Substitutions in a minibinder against an FHA domain-containing protein

The starting design is an 89-residue, three-helix minibinder that rests against an FHA domain-containing protein from Planctomycetota. All structures here are computed, and every effect on binding comes from calculation rather than measurement.

Target sequence: MDVVLVMFKDSKRRDFPVKSKITTIGRRQDCDLRIPTHDVSRQHCRLDLGGEKPMVKDLGSSNGTYVNGQQVAEKVLNPGDVLTIGPVTFLVQVDGRPANISPEDLAPLDDTGLGIPGVAGGDDDEELDLDELEFDEDDLDIDISMLDEDDDTRKS

Starting binder sequence: NNEEEEEEEEKLELKYFMELIKDLEDILEAIVNEEDKEERKKLKEKFKINYQMGQVIFSSSKSKIMRKKLKEYMKKLLKKKKLKKKKKQ

Co-folded model of the target and the binder:
């Protein structure tokens, strides 16, 4: 079973693969998925992949764990479910489903008022692109590929 | 008093950011030293996850200081990659 937590920031997709049978989520350094912000409890929740479907279990968090906008103590996650932990919202992908994921798939149905018309990236500041770091999927092959990226060669 | 609360939140955010940077550096060092392929793969994934989450949290910070420190971290990481290349010699 392949579980990926998918999120978007500034329209850029970021995938957080869940490979362990038990994955802890929280602010503490020893969490498997660490969310370093005050709004997330030290041990906030966990994902359990031991069954046929992933399950999330809240670990007594201060702000709660939400699935599809509803606070849960524990819940089986289906492909396409939206998991919210503090300021972070993930779309749950299971075995590549759903395959076509866009930022709108994470938008809450309720009027959350994410009315951010053109507020995002209006900052012409060419921030460091994650691509410049580029931990390739295949390897952090410490020898070569990482070194070749040191000057971001072919991007203009 | 709102100003004091904003400064306190920025200090707390900076603390979490600096802790994350140190963890990323420690994970990268562990990757270099790990000989077992399966453990090294797990470490690489742990690094990638923490780095990506840090980008999400701190690149959206209201503090330009946080955004600049993120850029500085990127430069330090590239320097660390160069040091690993030198190990080859």
């Amino acid at each position: 079973m392949d579980v990926v937590l998918v999120m978007f920031k500034d329209s850029k997709r970021r995938d957080f693969p869940v490979k362990s049978k038990i994955t802890t989520i929280g602010r503490r350094q020893d969490c498997d998925l660490r969310i370093p912000t005050h709004d997330v409890s030290r041990q906030h929740c966990r994902l359990d992949l031991g069954g046929e479907k992933p399950m999330v279990k809240d670990l007594g968090s201060s702000n709660g764990t939400y699935v599809n906008g509803q606070q849960v103590a524990e819940k089986v996650l289906n492909p396409g479910d939206v998991l919210t932990i503090g300021p972070v919202t993930f779309l749950v992908q299971v075995d590549g489903r759903p395959a076509n994921i866009s930022p709108e798939d994470l938008a809450p149905l309720d009027d959350t008022g994410l009315g951010i018309p053109g507020v995002a990236g209006g900052d012409d500041d060419e921030e460091l692109d994650l691509d410049e770091l580029e931990f390739d999927e295949d390897d952090l092959d410490i020898d070569i590929s990482m070194l070749d990226e040191d000057d971001d060669t072919r991007k203009s | 008093n709102n100003e004091e609360e904003e400064e306190e939140e920025e200090k707390l955010e900076l603390k979490y950011f600096m802790e994350l940077i140190k963890d990323l550096e420690d994970i990268l060092e562990a990757i270099v030293n790990e000989e077992d392929k399966e453990e090294r793969k797990k470490l690489k994934e742990k690094f990638k996850i923490n780095y990506q989450m840090g980008q999400v949290i701190f690149s959206s910070s209201k503090s330009k200081i946080m955004r600049k420190k993120l850029k500085e971290y990127m430069k330090k990481l590239l320097k660390k990659k160069k040091l690993k290349k030198k190990k080859k010699q």

In binder helix 1, Leu12 and Tyr16 lie against the target loop around His38, with Tyr16 also hydrogen-bonding to target Arg27, while Glu19 and Asp23 form salt bridges with target Arg34. Helix 2 sets Ile49, Met53, Val56 and Ile57 on a hydrophobic patch that includes target Met7, Phe16, Leu33, Ile35 and Phe90. Helix 3 meets the target's acidic C-terminal tail. Each trial alters the incumbent, the best design so far, and is compared with it.

Q: What does Met74Leu, in helix 3, do?

A: The modelled interaction gets weaker, so the starting design stays. Methionine only grazes target Leu133, and leucine finds no lasting partner. The binder shifts and its Tyr16 loses the hydrogen bond to target Arg27, which may matter more than the local change.

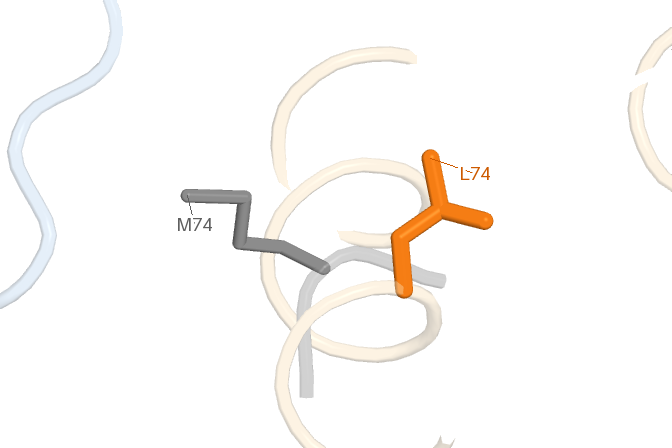
Met74Leu, with the old side chain gray and the new one orange; target residues, blue in these close-ups, are too distant to be drawn here. Each close-up shows one of several predicted models, with close polar atoms joined by dashes; a bond that most other predictions lack is treated as absent in the text.

Q: What follows from Leu78Arg, also in helix 3?

A: This trial strengthens the modelled interaction and becomes the incumbent. Leucine has no regular contact, whereas arginine brushes target Asp131, Glu132 and Leu133 in a shifted pose. A positive charge plausibly suits this acidic stretch, though such light contact is thin evidence.

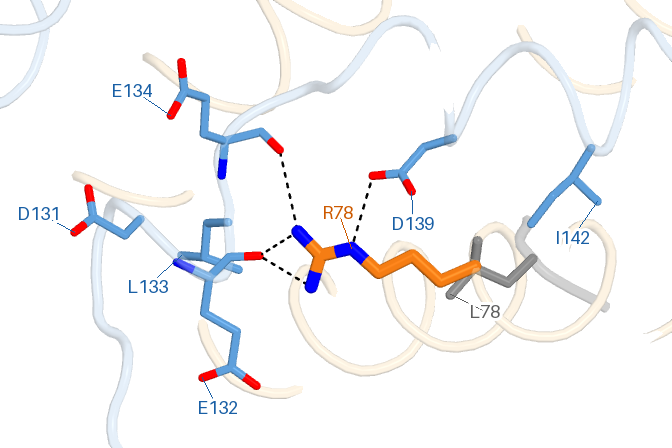
Leu78Arg near target Asp131, Glu132 and Leu133.

Q: How does Glu45Trp + Ser60Met + Arg78Ile fare?

A: The modelled interaction is stronger, and all three carry forward. In helix 2, Glu45 gives up a salt bridge with target Lys19, but tryptophan covers target Val18, Lys19 and Ser20 and donates a hydrogen bond to the Pro17 backbone. In helix 3, Met60 rests on target Pro87, where serine only skimmed Lys9, and Ile78 trades arginine's light contacts for a touch on Leu147.

As the pose moves, binder Ile49 reaches target Leu33, and binder Asn50 bonds to the backbone of Asp32 and Arg34. The broad indole ring is a plausible contributor, but no substitution is isolated.

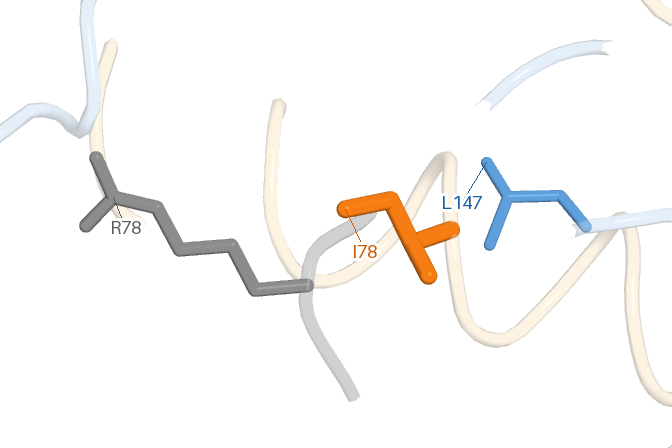
Arg78Ile beside target Leu147.

Q: What happens with Lys48Tyr + Gln52Lys + Ser59Leu?

A: The modelled interaction becomes far weaker, and the trial is dropped. No reliable pose emerges, so only the old contacts can be read. Lys48 and Ser59 just graze target Glu137 and Lys9, respectively, while Gln52 in helix 2 bonds to the target Asp15 backbone and lies on Phe16. Losing that amide is a reasonable but unproven suspect.

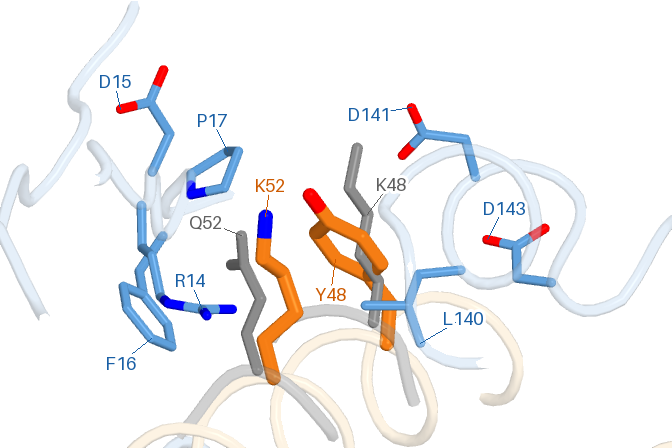
Gln52Lys and Lys48Tyr, with target Arg14, Asp15, Phe16, Pro17 and Asp141.

Q: What is the effect of Lys64Arg in helix 3?

A: The modelled interaction is essentially unchanged, and the incumbent stays. Lysine brushes target Asp123 and Asp125; arginine keeps the charge but holds no contact. In the shifted pose, target Arg34 gains a salt bridge with binder Glu19 and loses packing with binder Asn50, changes that may offset each other.

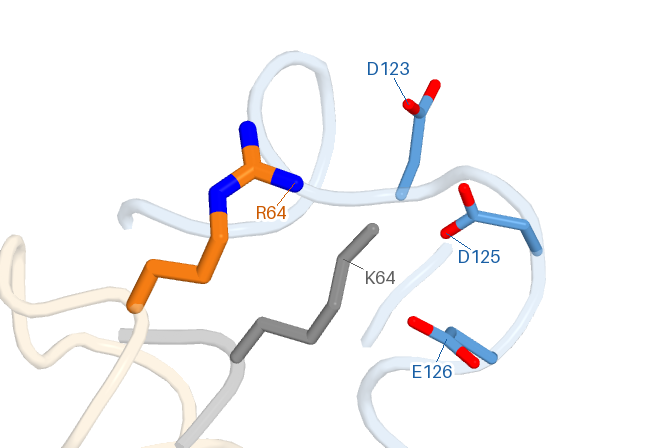
Lys64Arg near target Asp123, Asp125 and Glu126.

Q: What comes of Leu20His + Met60Lys?

A: A stronger modelled interaction makes this the incumbent. In helix 1, position 20 moves from target Arg34 to Pro36, whose ring offers a good surface for histidine. Lys60 abandons methionine's contact with target Pro87, so that contact appears dispensable. With the pose adjusted, binder Val56 exchanges packing on target Arg14 for a backbone hydrogen bond to Lys9, and binder Val32 meets target Leu147. The credit cannot be divided between the two substitutions.

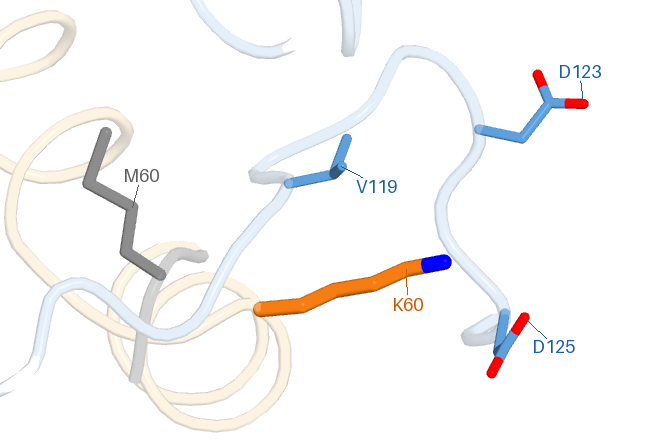
Met60Lys with target Val119, Asp123 and Asp125.

Q: How does Lys48Tyr + Lys71Arg + Met74Leu compare?

A: It greatly weakens the modelled interaction and is set aside. In this incumbent, binder Met74 nestles among target Phe135, Ile142, Asp143, Ile144 and Leu147; leucine keeps only Ile142. Position 71 trades packing on target Phe135 for glancing contacts with Asp129 and Ile142. Tyr48 skims target Asp15, Pro17 and Phe135, where lysine had no partner.

The binder also shifts, separating its His20 from target Pro36 and breaking the hydrogen bonds from its Gln52 and Gln55 to target Asp15 and Arg14. Those losses on the FHA domain could account for the drop.

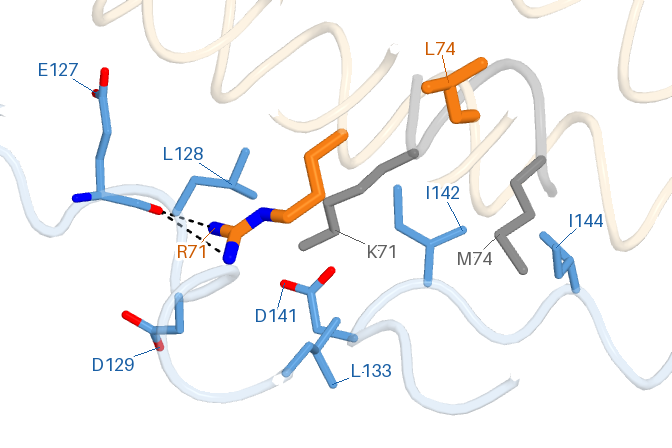
Lys71Arg and Met74Leu among target Asp129, Leu133, Ile142 and Ile144.

Q: What does Phe47Tyr + Asn50His do in helix 2?

A: The modelled interaction is much weaker, and neither is kept. The ring at 47 moves from target Ile142 to Phe135. Asn50 bonds to the backbone of target Asp32 and Arg34, whereas histidine bonds to that of Cys31 and Asp32 and merely packs on Arg34. The bulkier ring may fit this backbone poorly. The pose changes, and despite some new contacts, binder Lys46 loses its salt bridge with target Asp32 and binder Tyr16 leaves Pro36.

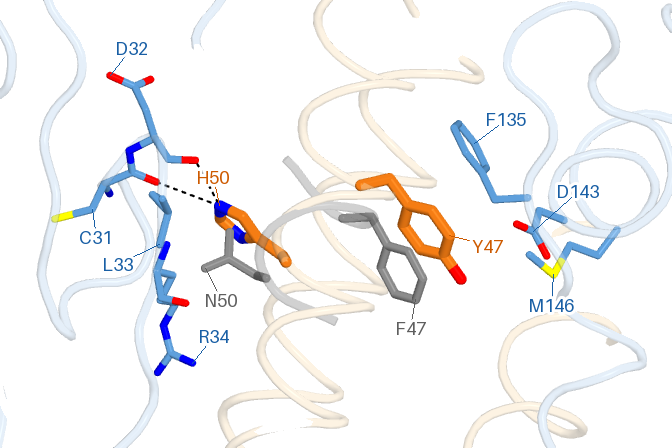
Asn50His and Phe47Tyr with target Cys31, Asp32, Arg34 and Phe135.

Q: What results from Asp23Gln + Ile49Lys + Lys60Tyr?

A: The modelled interaction weakens sharply, and the incumbent holds. The variant has no dependable pose. Binder Asp23 had a salt bridge with target Arg34, Ile49 lay on target Leu33, and Lys60 had no fixed partner. Putting a charge into the hydrophobic patch at 49 seems the likeliest cause, though it is not tested alone.

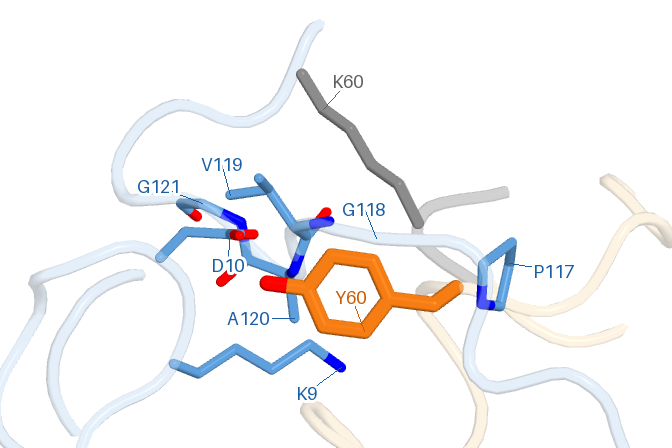
Lys60Tyr, overlaid on the earlier pose, with target Lys9, Asp10 and Val119.

Q: And Phe47Tyr + Lys64Arg?

A: The modelled interaction stays about level, so neither is adopted. Position 47 swaps target Ile142 for Leu147, and position 64 lets go of target Asp124 and Asp125. Binder Lys71 picks up target Leu128, while binder Val32 loses Leu147. Since Tyr47 is tolerated here, Asn50His probably caused the earlier drop.

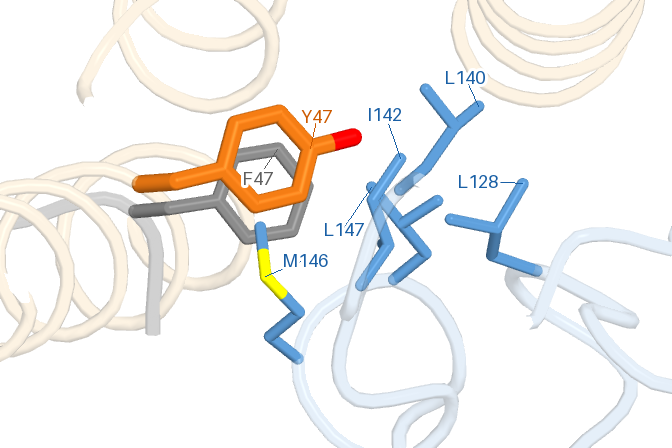
Phe47Tyr with target Ile142, Met146 and Leu147.

Q: Where does Phe58Leu + Lys68Ala + Lys71Asn lead?

A: To a far weaker modelled interaction, and the trial is discarded. Phe58, in the loop after helix 2, lies on target Pro36, which leucine fails to hold. Ala68 cannot make lysine's salt bridge with target Glu126, and Asn71 leaves target Phe135 to graze Leu130 and Leu133. Binder Val56 also loses its backbone bond to target Lys9, although binder Ser59 now packs there. Lost aromatic packing and lost positive charge may both contribute.

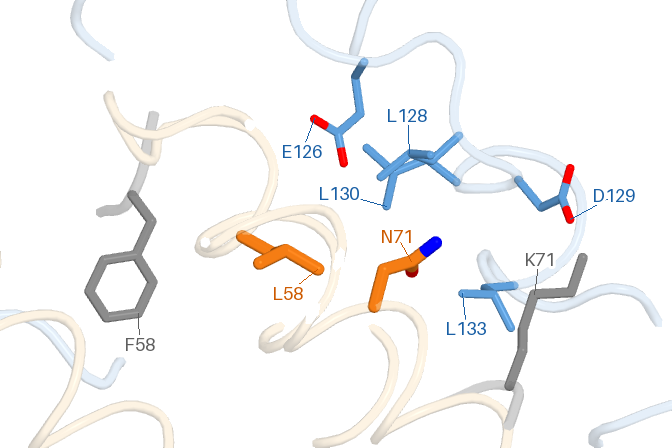
Lys71Asn and Phe58Leu, with target Glu126, Leu130 and Leu133.

Q: What about Glu13Phe + Lys44Phe + Trp45Thr?

A: The modelled interaction falls off steeply, leaving the incumbent in place. Position 13 contacts the target in neither form, and position 44 moves from target Ile144 to Ile142. Thr45 only just reaches target Lys19, giving up tryptophan's coverage of Val18 to Ser20 and its bond to the Pro17 backbone. Binder Lys46 loses its salt bridge to target Asp32 too. Removing the indole is the most evident explanation.

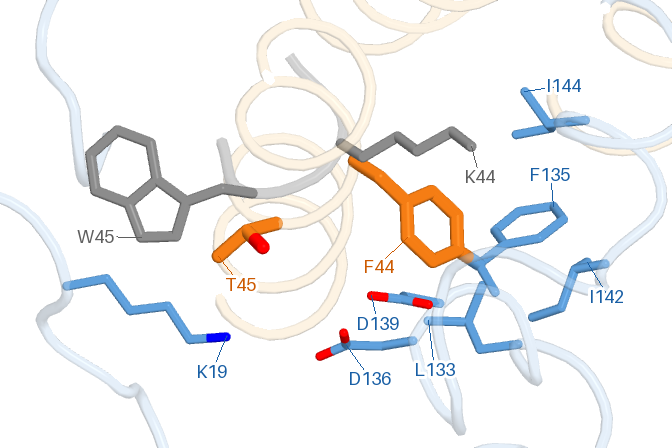
Trp45Thr and Lys44Phe with target Lys19, Ile142 and Ile144.

Q: What is the outcome of Asp23Leu + Lys71Arg + Met74Leu?

A: The modelled interaction grows stronger, and this becomes the incumbent. Leu23 gives up aspartate's salt bridge and its contact with target Gln29 but still packs on Arg34, whose side chain has a nonpolar stem. Arg71 and Leu74 lose their hold on the target's tail. In the new pose, target Arg34 gains a backbone hydrogen bond with binder Tyr16, a salt bridge with Glu19 and a hydrogen bond with His20.

The same helix 3 pair did badly alongside Lys48Tyr. The contrast suggests that Leu23 helps, Tyr48 harms, or both, and that the tail packing is expendable.

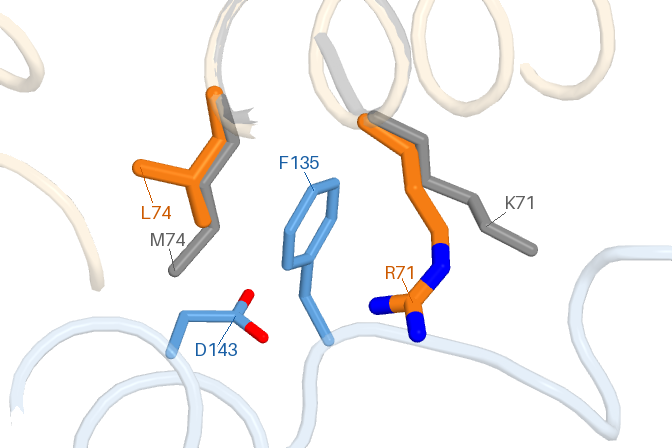
Met74Leu and Lys71Arg with target Phe135 and Asp143.

Q: How does Phe47His + Gln55Arg turn out?

A: The modelled interaction is weaker, and the incumbent remains. Neither ring at 47 keeps a contact here. Gln55 in helix 2 hydrogen-bonds to target Arg14, while arginine brings a positive charge close to it. Repulsion is the likely cost, despite new packing of binder Val56 on target Lys9.

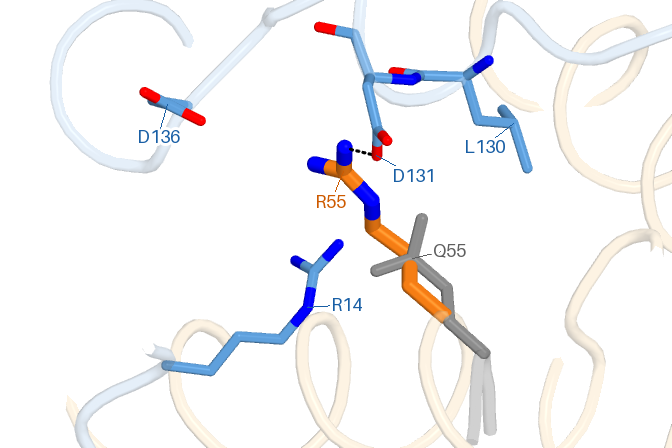
Gln55Arg with target Arg14, Leu130, Asp131 and Asp136.

Q: What does Glu19Tyr + Ile31Glu + Gln52Met bring?

A: A much weaker modelled interaction, so it is not kept. Tyr19 packs on target Gln29 and Arg34 but cannot replace glutamate's salt bridge. Met52 stays on target Phe16 without glutamine's bond to the Asp15 backbone, and position 31 has no partner either way. The shifted binder also loses Tyr16's backbone bond and His20's packing at target Arg34, and Ile49's contact with Phe16. Packing alone seems a poor replacement for these polar links.

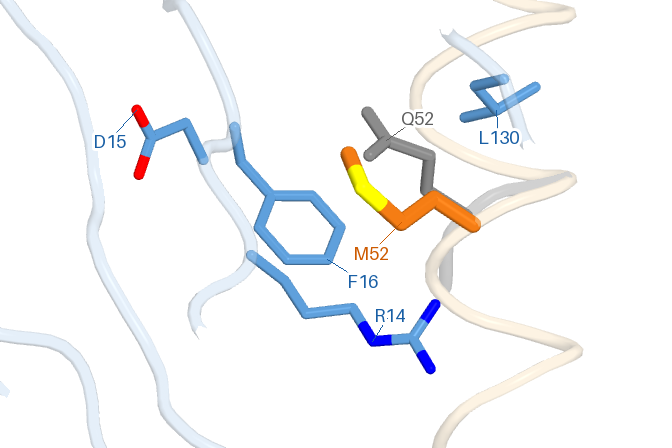
Gln52Met with target Arg14, Asp15 and Phe16.

The best design overall carries Leu20His + Asp23Leu + Glu45Trp + Ser60Lys + Lys71Arg + Met74Leu + Leu78Ile relative to the start. Its modelled interaction is far stronger, and its interface is predicted with confidence.

Final binder sequence: NNEEEEEEEEKLELKYFMEHIKLLEDILEAIVNEEDKEERKKLKWKFKINYQMGQVIFSKSKSKIMRKKLREYLKKLIKKKKLKKKKKQ

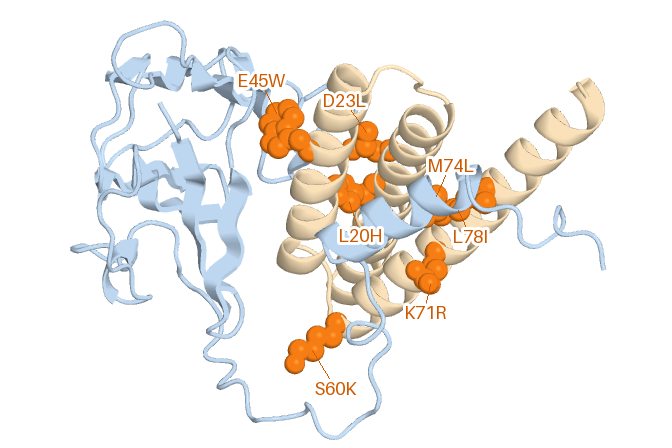
The final complex, with the target pale blue, the binder pale orange and side chains that differ from the start as orange spheres.

The predictions favor a binder that holds the FHA domain through helices 1 and 2. Helix 1 surrounds target Arg34 with an acid at 19, histidine at 20 and leucine at 23, while Tyr16 and Leu12 cover the loop around target His38. Helix 2 needs nonpolar side chains at 49, 53, 56 and 57 for the patch around target Phe16, Leu33 and Ile35, followed by aromatic Phe58 on target Pro36. Around that patch, the models favor tryptophan at 45 over target Pro17 to Ser20, lysine at 46 for target Asp32, and neutral amides at 50, 52 and 55 for the target backbone and Arg14.

Much of this evidence comes from combined substitutions, but it argues against a charge at 49, a positive charge facing target Arg14, a small residue at 45, tyrosine at 48, and replacing those amides. Contacts with the acidic tail change from pose to pose and appear a poor foundation for a design.